Antibody recognition of a helical face on a phage protein

An isoleucine stood out on one helix of the target, a phage protein from bacteria, as a nonpolar spot among lysines and glutamates. The starting antibody Fv covered it with its light chain, while loops from both chains reached the surrounding charges. All structures here were computed, and each effect on binding was estimated from the modelled interface rather than measured.

Target: MKIITDKLTLNELNALAANIFGNMVKAVVDVNREIIAVDAELHSDLEALLLENGSKQKDLWGINFYPELKGDEFVEFDSMINVRPSHGNKSRGVDNKEICSKIIEIVAKRVK

Starting antibody: VH: QVQLQESGPGLVKPSQTLSLTCSFSGFSLSTKDVEVGWIRQPSGKGLEWLAYIDYEDDAYYNPSLKSRLTISKDTSKNQVSLKITSVTAADTAVYFCARRINMKESYWGQGTLVTVSS VL: DIQMTQSTSSLSASVGDRVTITCRASQRISIFVAWYQQKPGKAVKLLIYYEDELQSGVPSRFSGSGSGTDYTLTISSLQQEDFATYFCQQRFLNSVTFGQGTKLEIK

This is the structural model for those sequences.
Amino acid sequence: MKIITDKLTLNELNALAANIFGNMVKAVVDVNREIIAVDAELHSDLEALLLENGSKQKDLWGINFYPELKGDEFVEFDSMINVRPSHGNKSRGVDNKEICSKIIEIVAKRVK
Amino acid sequence: QVQLQESGPGLVKPSQTLSLTCSFSGFSLSTKDVEVGWIRQPSGKGLEWLAYIDYEDDAYYNPSLKSRLTISKDTSKNQVSLKITSVTAADTAVYFCARRINMKESYWGQGTLVTVSS
Amino acid sequence: DIQMTQSTSSLSASVGDRVTITCRASQRISIFVAWYQQKPGKAVKLLIYYEDELQSGVPSRFSGSGSGTDYTLTISSLQQEDFATYFCQQRFLNSVTFGQGTKLEIK
């Protein structure tokens, strides 16, 4: 597990994918601090890492990277940590388009 | 109340540096998620994105032009500036500045014509 | 980089017509498409963002949609003030590109 505060190259992301899932890397994005925790078997472990690092749960969203895919298949909005009916997110995805847009901007900033 | 105004030299000689200034009112560059950037349009042609600078001072450049571009901001003067080095006739265009907050708000200036000619 | 293609450069129509303008992305970009209106002597105006969301102050006769890599702007009943050039734009990850524009002219 590691927290990305500067940049992660696509080659490094491919290497992480090979370690656990083969073609995918789990990640959690903090949309306020604009940082990404990557590389765990569970999104909840990445969420816990960020909470210990000073993040707030309301800012944390789970995603998956598919480093070999292009376009909208590169980033998948899917995690059980996203299910928060009391905060307006009812699916495993990210229901709010503004949050989706912010996540994509953060990914563009952090992943080359 | 959001207003943006471009200013530039009008005429620039080849090989010189083109400097543009965007002056604005009705918002702050320090506001979360605010970006201000530059787009250009050659006569009779489409729109080409050049650069953006965000509220955290991160700059984003069109990769095909990146080596020639520098964007900067002066928050106290409400200004964003763009420099384009080593200009040629291909840089002749109307230059727009625009403010964006996420994708859902986008306000453009009227544009300023810059001609690169001997 | 992601290319946006507006294959129709000019379109003629009459007031009251239903008009569609199309744009194709070179790869899948989800909802990250916007539509802009440009008139001579006027600031460029945002019409649609996130594929289908109407910008505040834009008449409801404008709408956006998308399927796969194909995106459309629709004007349900054309008005005199709608004769302009229309551009699609994508902003997905590190990429910002515009379509070539479609000029909508009076028939």

Antibody residues are marked heavy or light and numbered sequentially along each chain; all other residues belong to the target. Each mutant was made from, and compared with, the best design so far, called the incumbent.

Mutant 1. Heavy E35D shortened a CDR-H1 acid that lay close to the like charge of E105. The prediction was essentially unchanged, and the incumbent stayed. The aspartate made no steady target contact, and light N94 lost its hydrogen bond to the A108 backbone, so any relief from repulsion may have been small or offset.

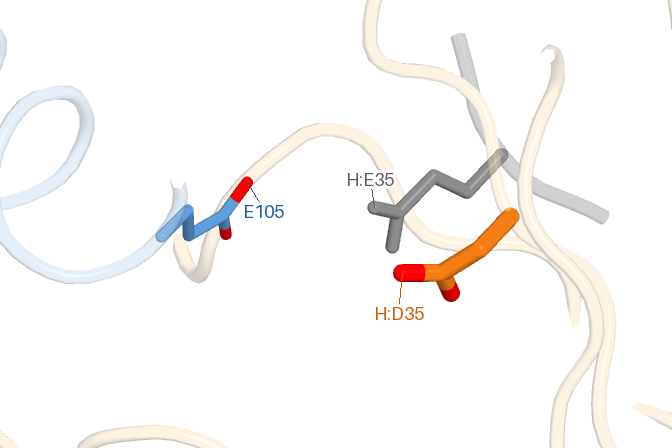
Heavy E35D near target E105, with the old side chain gray, the new one orange and the target blue. These views use one predicted model apiece and draw its polar contacts as dashes; the description keeps to bonds found in a majority of the models.

Mutant 2. Light S30Q changed a CDR-L1 serine that grazed D72, and light F92K replaced a CDR-L3 ring resting on G71, D72 and I104. The mutant came out far behind in the prediction. It could not be docked reliably. A charge beside nonpolar I104 was a plausible cause, although the glutamine was not tested separately.

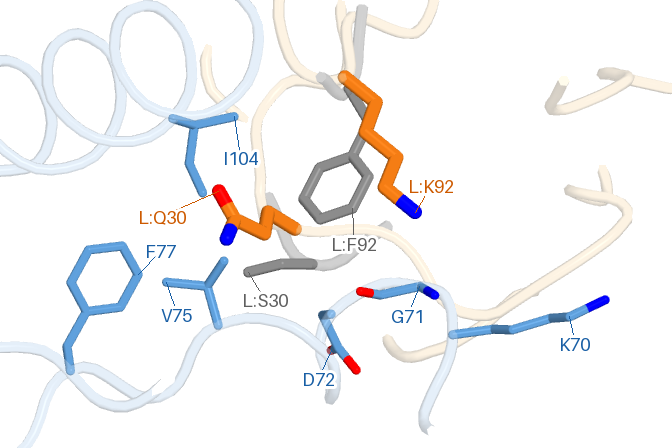
Light F92K and S30Q, overlaid on the earlier pose, near target G71, D72 and I104.

Mutant 3. Light Y50L removed a CDR-L2 ring lying against K97, E98 and S101, while light F92T removed the ring over G71, D72 and I104. The modelled interaction got weaker. Leucine still reached K97 and E98, but threonine held no steady contact, and light Q27 and R28 lost their hydrogen bonds to the target backbone. Smaller side chains probably supported this surface less well.

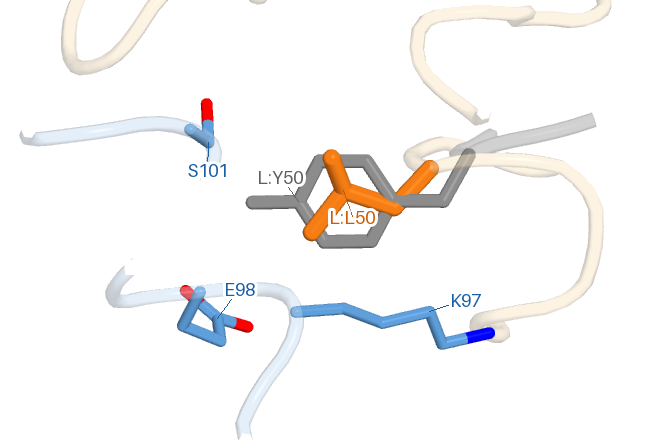
Light Y50L beside target K97, E98 and S101.

Mutant 4. Heavy N102L put leucine at a CDR-H3 position where asparagine had only brushed E105. It came out ahead in the prediction and became the incumbent. The leucine settled against E98 and K102, and heavy D33 and Y55 gained contacts with K102. Glutamate and lysine carry their charges on hydrocarbon stems, which likely offered the leucine a nonpolar surface.

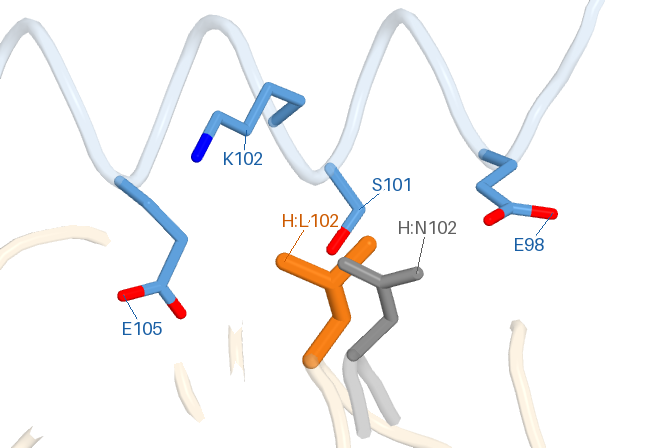
Heavy N102L among target E98, S101, K102 and E105.

Mutant 5. Heavy E56T replaced a CDR-H2 acid that paired with K109 but sat near E34, and light I29V trimmed a CDR-L1 residue scarcely touching D72. The modelled interaction got stronger, and both mutations were kept. Threonine hydrogen-bonded to K109, perhaps holding that partner without repelling E34. Valine remained peripheral, but neighbouring light S30 now leaned on D72, so either mutation could have contributed.

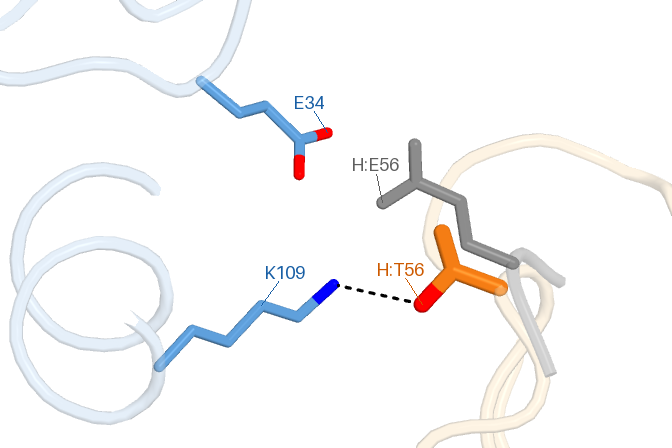
Heavy E56T with target E34 and K109.

Mutant 6. Heavy E35N neutralized the acid near E105, and light L93D replaced a CDR-L3 leucine nestled among F74, I104, V107 and A108. This pair fell far behind in the prediction, with no dependable binding geometry. The likelier cause was the cost of stripping water from an aspartate in that nonpolar patch, though the two mutations were not separated.

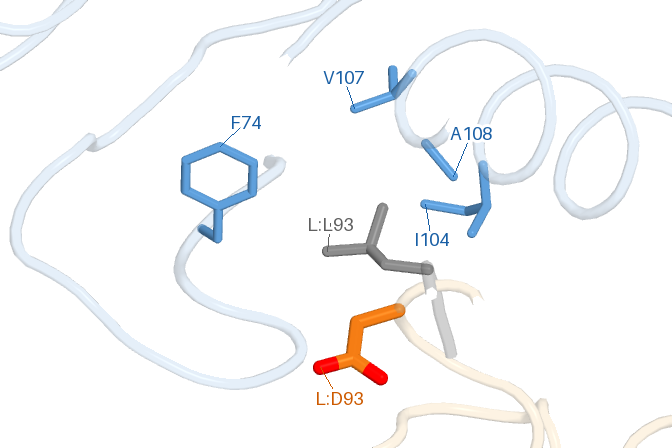
Light L93D, overlaid on the earlier pose, among target F74, I104, V107 and A108.

Mutant 7. Heavy Y55R replaced a CDR-H2 tyrosine hydrogen-bonded to E34 and K102. Light R28Y replaced a CDR-L1 arginine that held D72 through packing, a salt bridge and a backbone hydrogen bond. The modelled interaction became much weaker, and no trustworthy complex emerged. Tyrosine could not supply the ion pair, and the new arginine may have been repelled by K102.

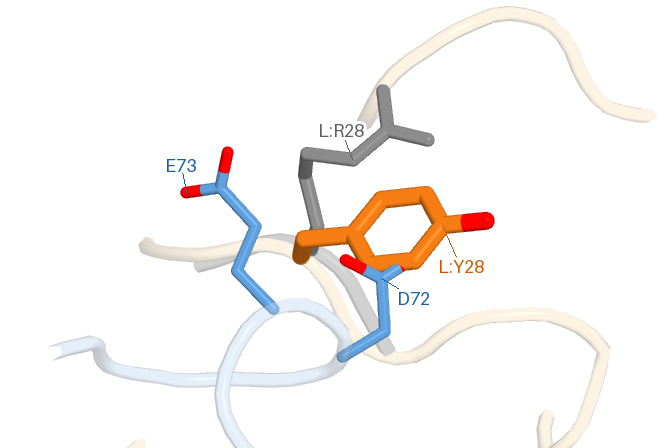
Light R28Y, overlaid on the earlier pose, beside target D72 and E73.

Mutant 8. Heavy D54Q removed a CDR-H2 charge paired with K109, while heavy Y55R again replaced the tyrosine linking E34 and K102. The prediction put the mutant far behind and left its placement uncertain. Both mutations made the loop more positive, which presumably suited the two target lysines poorly.

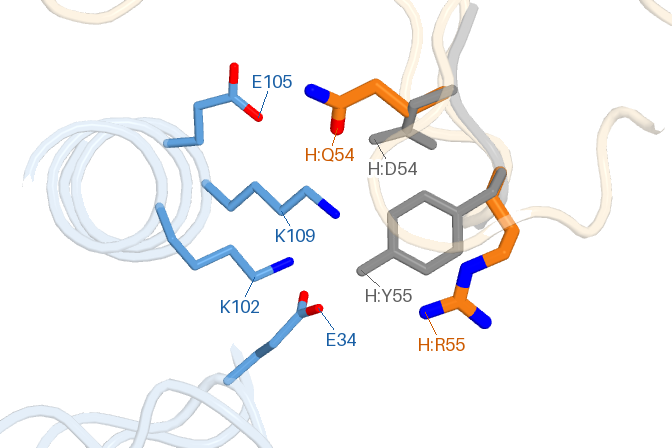
Heavy D54Q and Y55R, overlaid on the earlier pose, near target E34, K102, E105 and K109.

Mutant 9. Heavy Y55I made the partner of E34 and K102 aliphatic, and light Y50F took the hydroxyl from the ring against K97, E98 and S101. A much weaker modelled interaction followed. Phenylalanine preserved the packing, whereas isoleucine made no steady contact and heavy T56 lost its bond to K109. This suggested, without proving, that the heavy tyrosine was the greater loss.

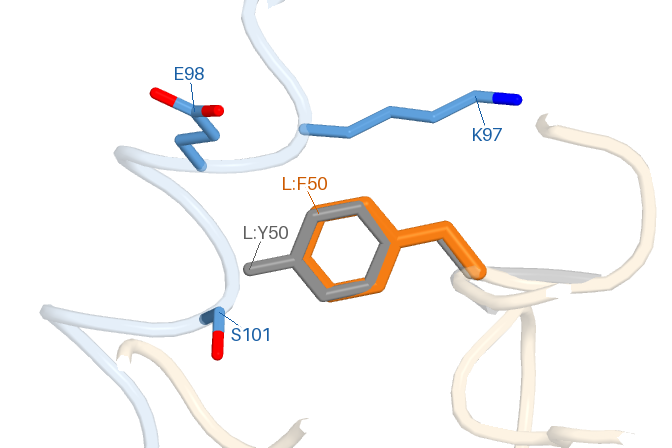
Light Y50F beside target K97, E98 and S101.

Mutant 10. In CDR-L1, light Q27W replaced a glutamine hydrogen-bonded to the G71 backbone, and light R28H replaced the arginine paired with D72. The mutant came out behind in the prediction. Tryptophan lay against K70 and bonded to its backbone, while histidine kept the packing and backbone bond with D72. The salt bridge was gone, and the new contacts apparently did not compensate.

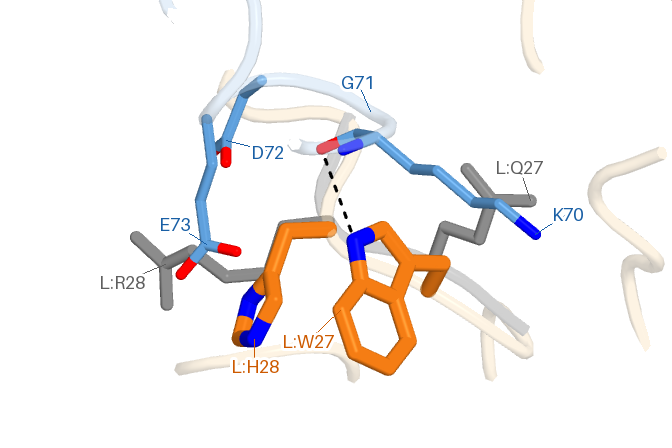
Light Q27W and R28H along target K70, G71, D72 and E73.

Mutant 11. Light N94M replaced a CDR-L3 asparagine that by then only skimmed A108. The modelled interaction weakened. Methionine did pack against A108, but heavy T56 lost its hydrogen bond to K109. The longer side chain may have disturbed the adjoining heavy-chain contacts.

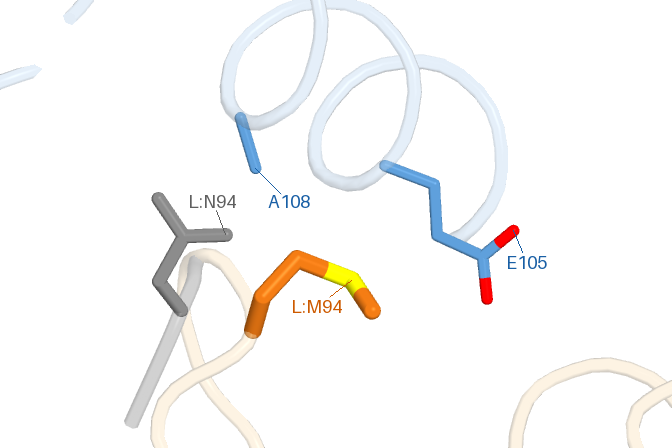
Light N94M near target E105 and A108.

Mutant 12. Heavy K104H changed a CDR-H3 lysine salt-bridged to E98, and light L93V shortened the leucine touching F74, I104, V107 and A108. In the prediction, the pair finished far behind. Histidine had no steady partner, valine reached only A108, and heavy L102 slipped off E98. The lost ion pair and the poorer nonpolar fit could both have mattered.

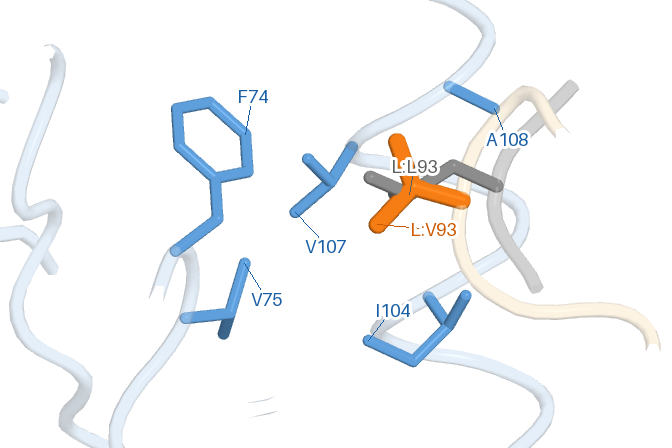
Light L93V with target F74, I104, V107 and A108.

Mutant 13. Heavy L102Q replaced the leucine on E98 and K102 with an amide, and light V29N did likewise to the valine at the fringe of D72. The modelled interaction got far weaker. Glutamine merely brushed the helix, as the original asparagine had, consistent with a nonpolar preference there. Light R28, S30 and I31 also lost contacts, so the new asparagine may have unsettled CDR-L1.

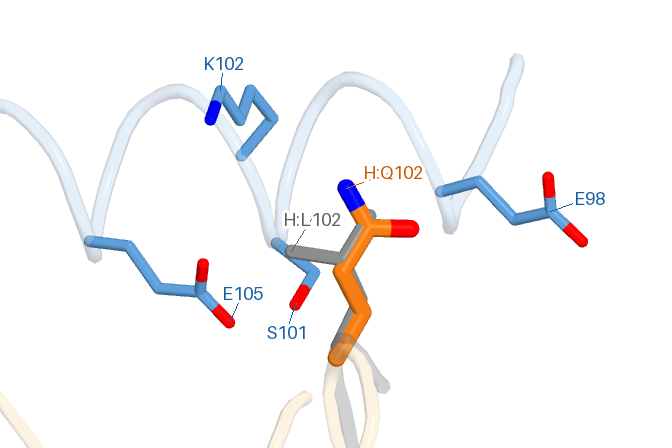
Heavy L102Q among target E98, S101, K102 and E105.

Mutant 14. Heavy D33A removed a CDR-H1 acid that lay near E34 and both packed and paired with K102. Light L93M exchanged the leucine on F74, I104, V107 and A108. The prediction placed this mutant behind. Methionine retained those partners, but alanine made no steady contact and heavy Y55 lost its bond to K102. Releasing that lysine probably outweighed any reduced repulsion from E34.

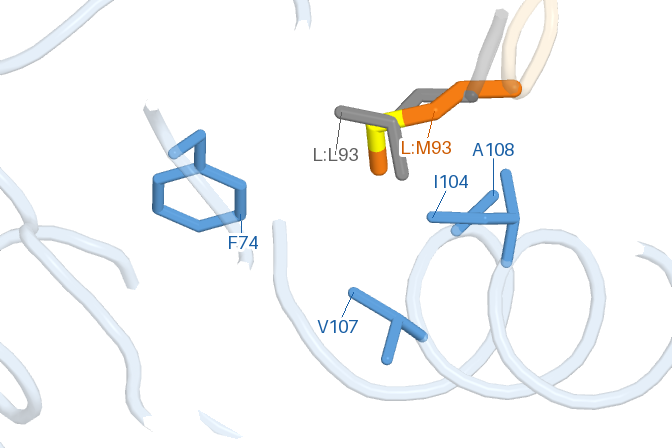
Light L93M among target F74, I104, V107 and A108.

Mutant 15. Heavy T56D replaced the threonine bonded to K109, and light I31F enlarged a CDR-L1 residue resting on K97. The mutant came out about level in the prediction and was not adopted. Aspartate formed a salt bridge with K109 but brought negative charge back near E34. Phenylalanine added C100, while heavy L102 and light E53 lost some packing, so gains and losses seemingly cancelled.

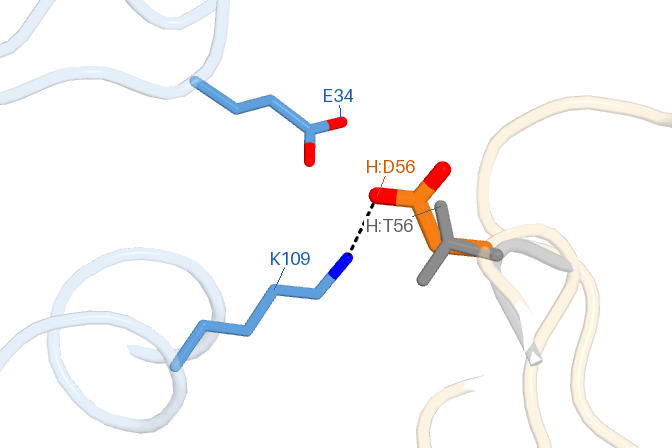
Heavy T56D with target E34 and K109.

Mutant 16. Light I31D and light Y50R put charges in place of the isoleucine on K97 and the ring across K97, E98 and S101. The modelled interaction weakened sharply. Arginine hydrogen-bonded to S101 and the K97 backbone, but aspartate formed no steady pair with K97, and both positions lost their packing. This stretch appeared to favor broad contact over added charge.

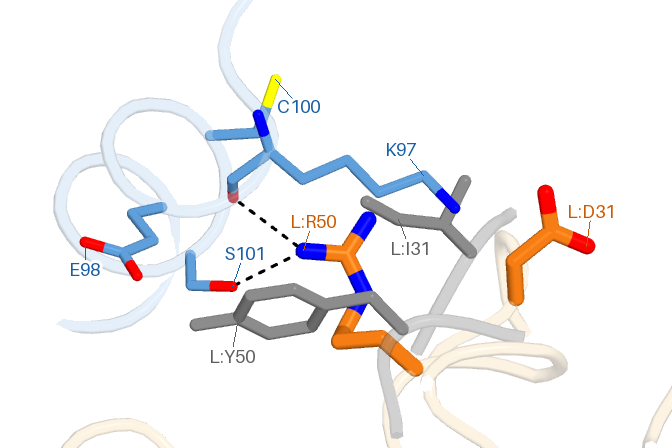
Light I31D and Y50R near target K97, E98, C100 and S101.

Mutant 17. Heavy Y60F removed the hydroxyl from a CDR-H2 ring that hardly reached K109. Light S30G removed the side chain of a serine that had both packing and a backbone hydrogen bond with D72. Together they came out ahead in the prediction, giving a new incumbent. Phenylalanine lay against K109, glycine kept the backbone bond, and light R28 shifted its packing from D72 to E73. Better cover of the lysine stem, a more pliable loop, or both may have helped.

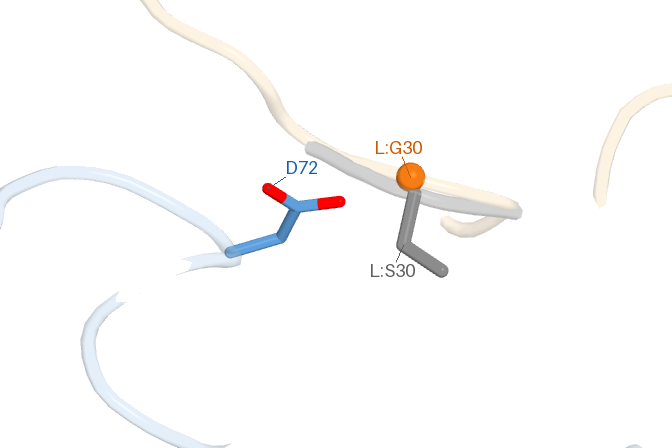
Light S30G beside target D72.

Mutant 18. Heavy A59E changed a CDR-H2 residue without steady target contact, and light F92Y added a hydroxyl to the ring on G71, D72 and I104. The modelled interaction stayed about the same, and the incumbent stood. Glutamate found no partner and tyrosine kept the same packing, suggesting that the ring mattered more than its tip.

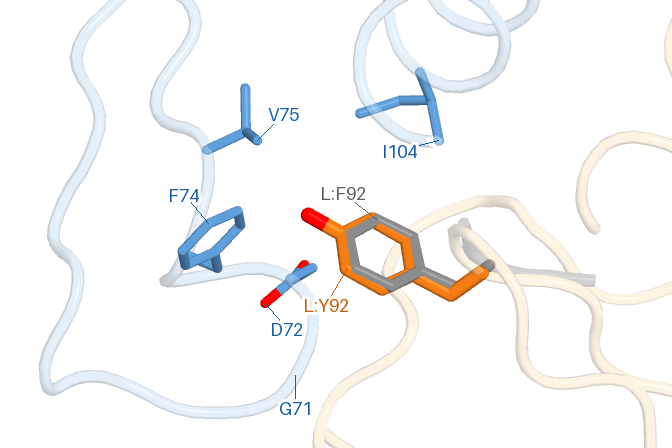
Light F92Y near target G71, D72, F74 and I104.

The best design was mutant 17, which came out far ahead of the start in the prediction and had a confidently modelled interface. It carried heavy E56T, Y60F and N102L with light I29V and S30G.

Final antibody: VH: QVQLQESGPGLVKPSQTLSLTCSFSGFSLSTKDVEVGWIRQPSGKGLEWLAYIDYTDDAFYNPSLKSRLTISKDTSKNQVSLKITSVTAADTAVYFCARRILMKESYWGQGTLVTVSS VL: DIQMTQSTSSLSASVGDRVTITCRASQRVGIFVAWYQQKPGKAVKLLIYYEDELQSGVPSRFSGSGSGTDYTLTISSLQQEDFATYFCQQRFLNSVTFGQGTKLEIK

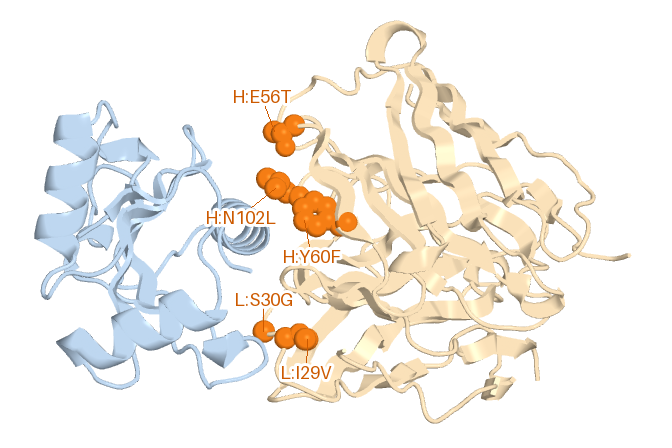
The final complex, with the target pale blue, the antibody pale orange and side chains that differ from the start as orange spheres.

The predictions favored a nonpolar centre, with an aromatic ring at light 92 over I104 and a leucine-sized side chain at light 93 reaching F74, I104, V107 and A108. They also favored covering the stems of charged target residues: leucine at heavy 102 on E98 and K102, a ring at light 50 and a nonpolar residue at light 31 on K97, and phenylalanine at heavy 60 on K109. Of these preferences, only the heavy leucine was isolated by a single mutation.

Around that centre, the favored designs paired heavy D33 with K102, heavy D54 with K109, heavy K104 with E98 and light R28 with D72. They kept heavy Y55 bonded to E34 and K102, and a neutral threonine sufficed at heavy 56. The changes to avoid, as far as paired mutations could show, were putting charge in the nonpolar patch, shrinking the residues that covered it, and giving up the polar partners of K102 and D72.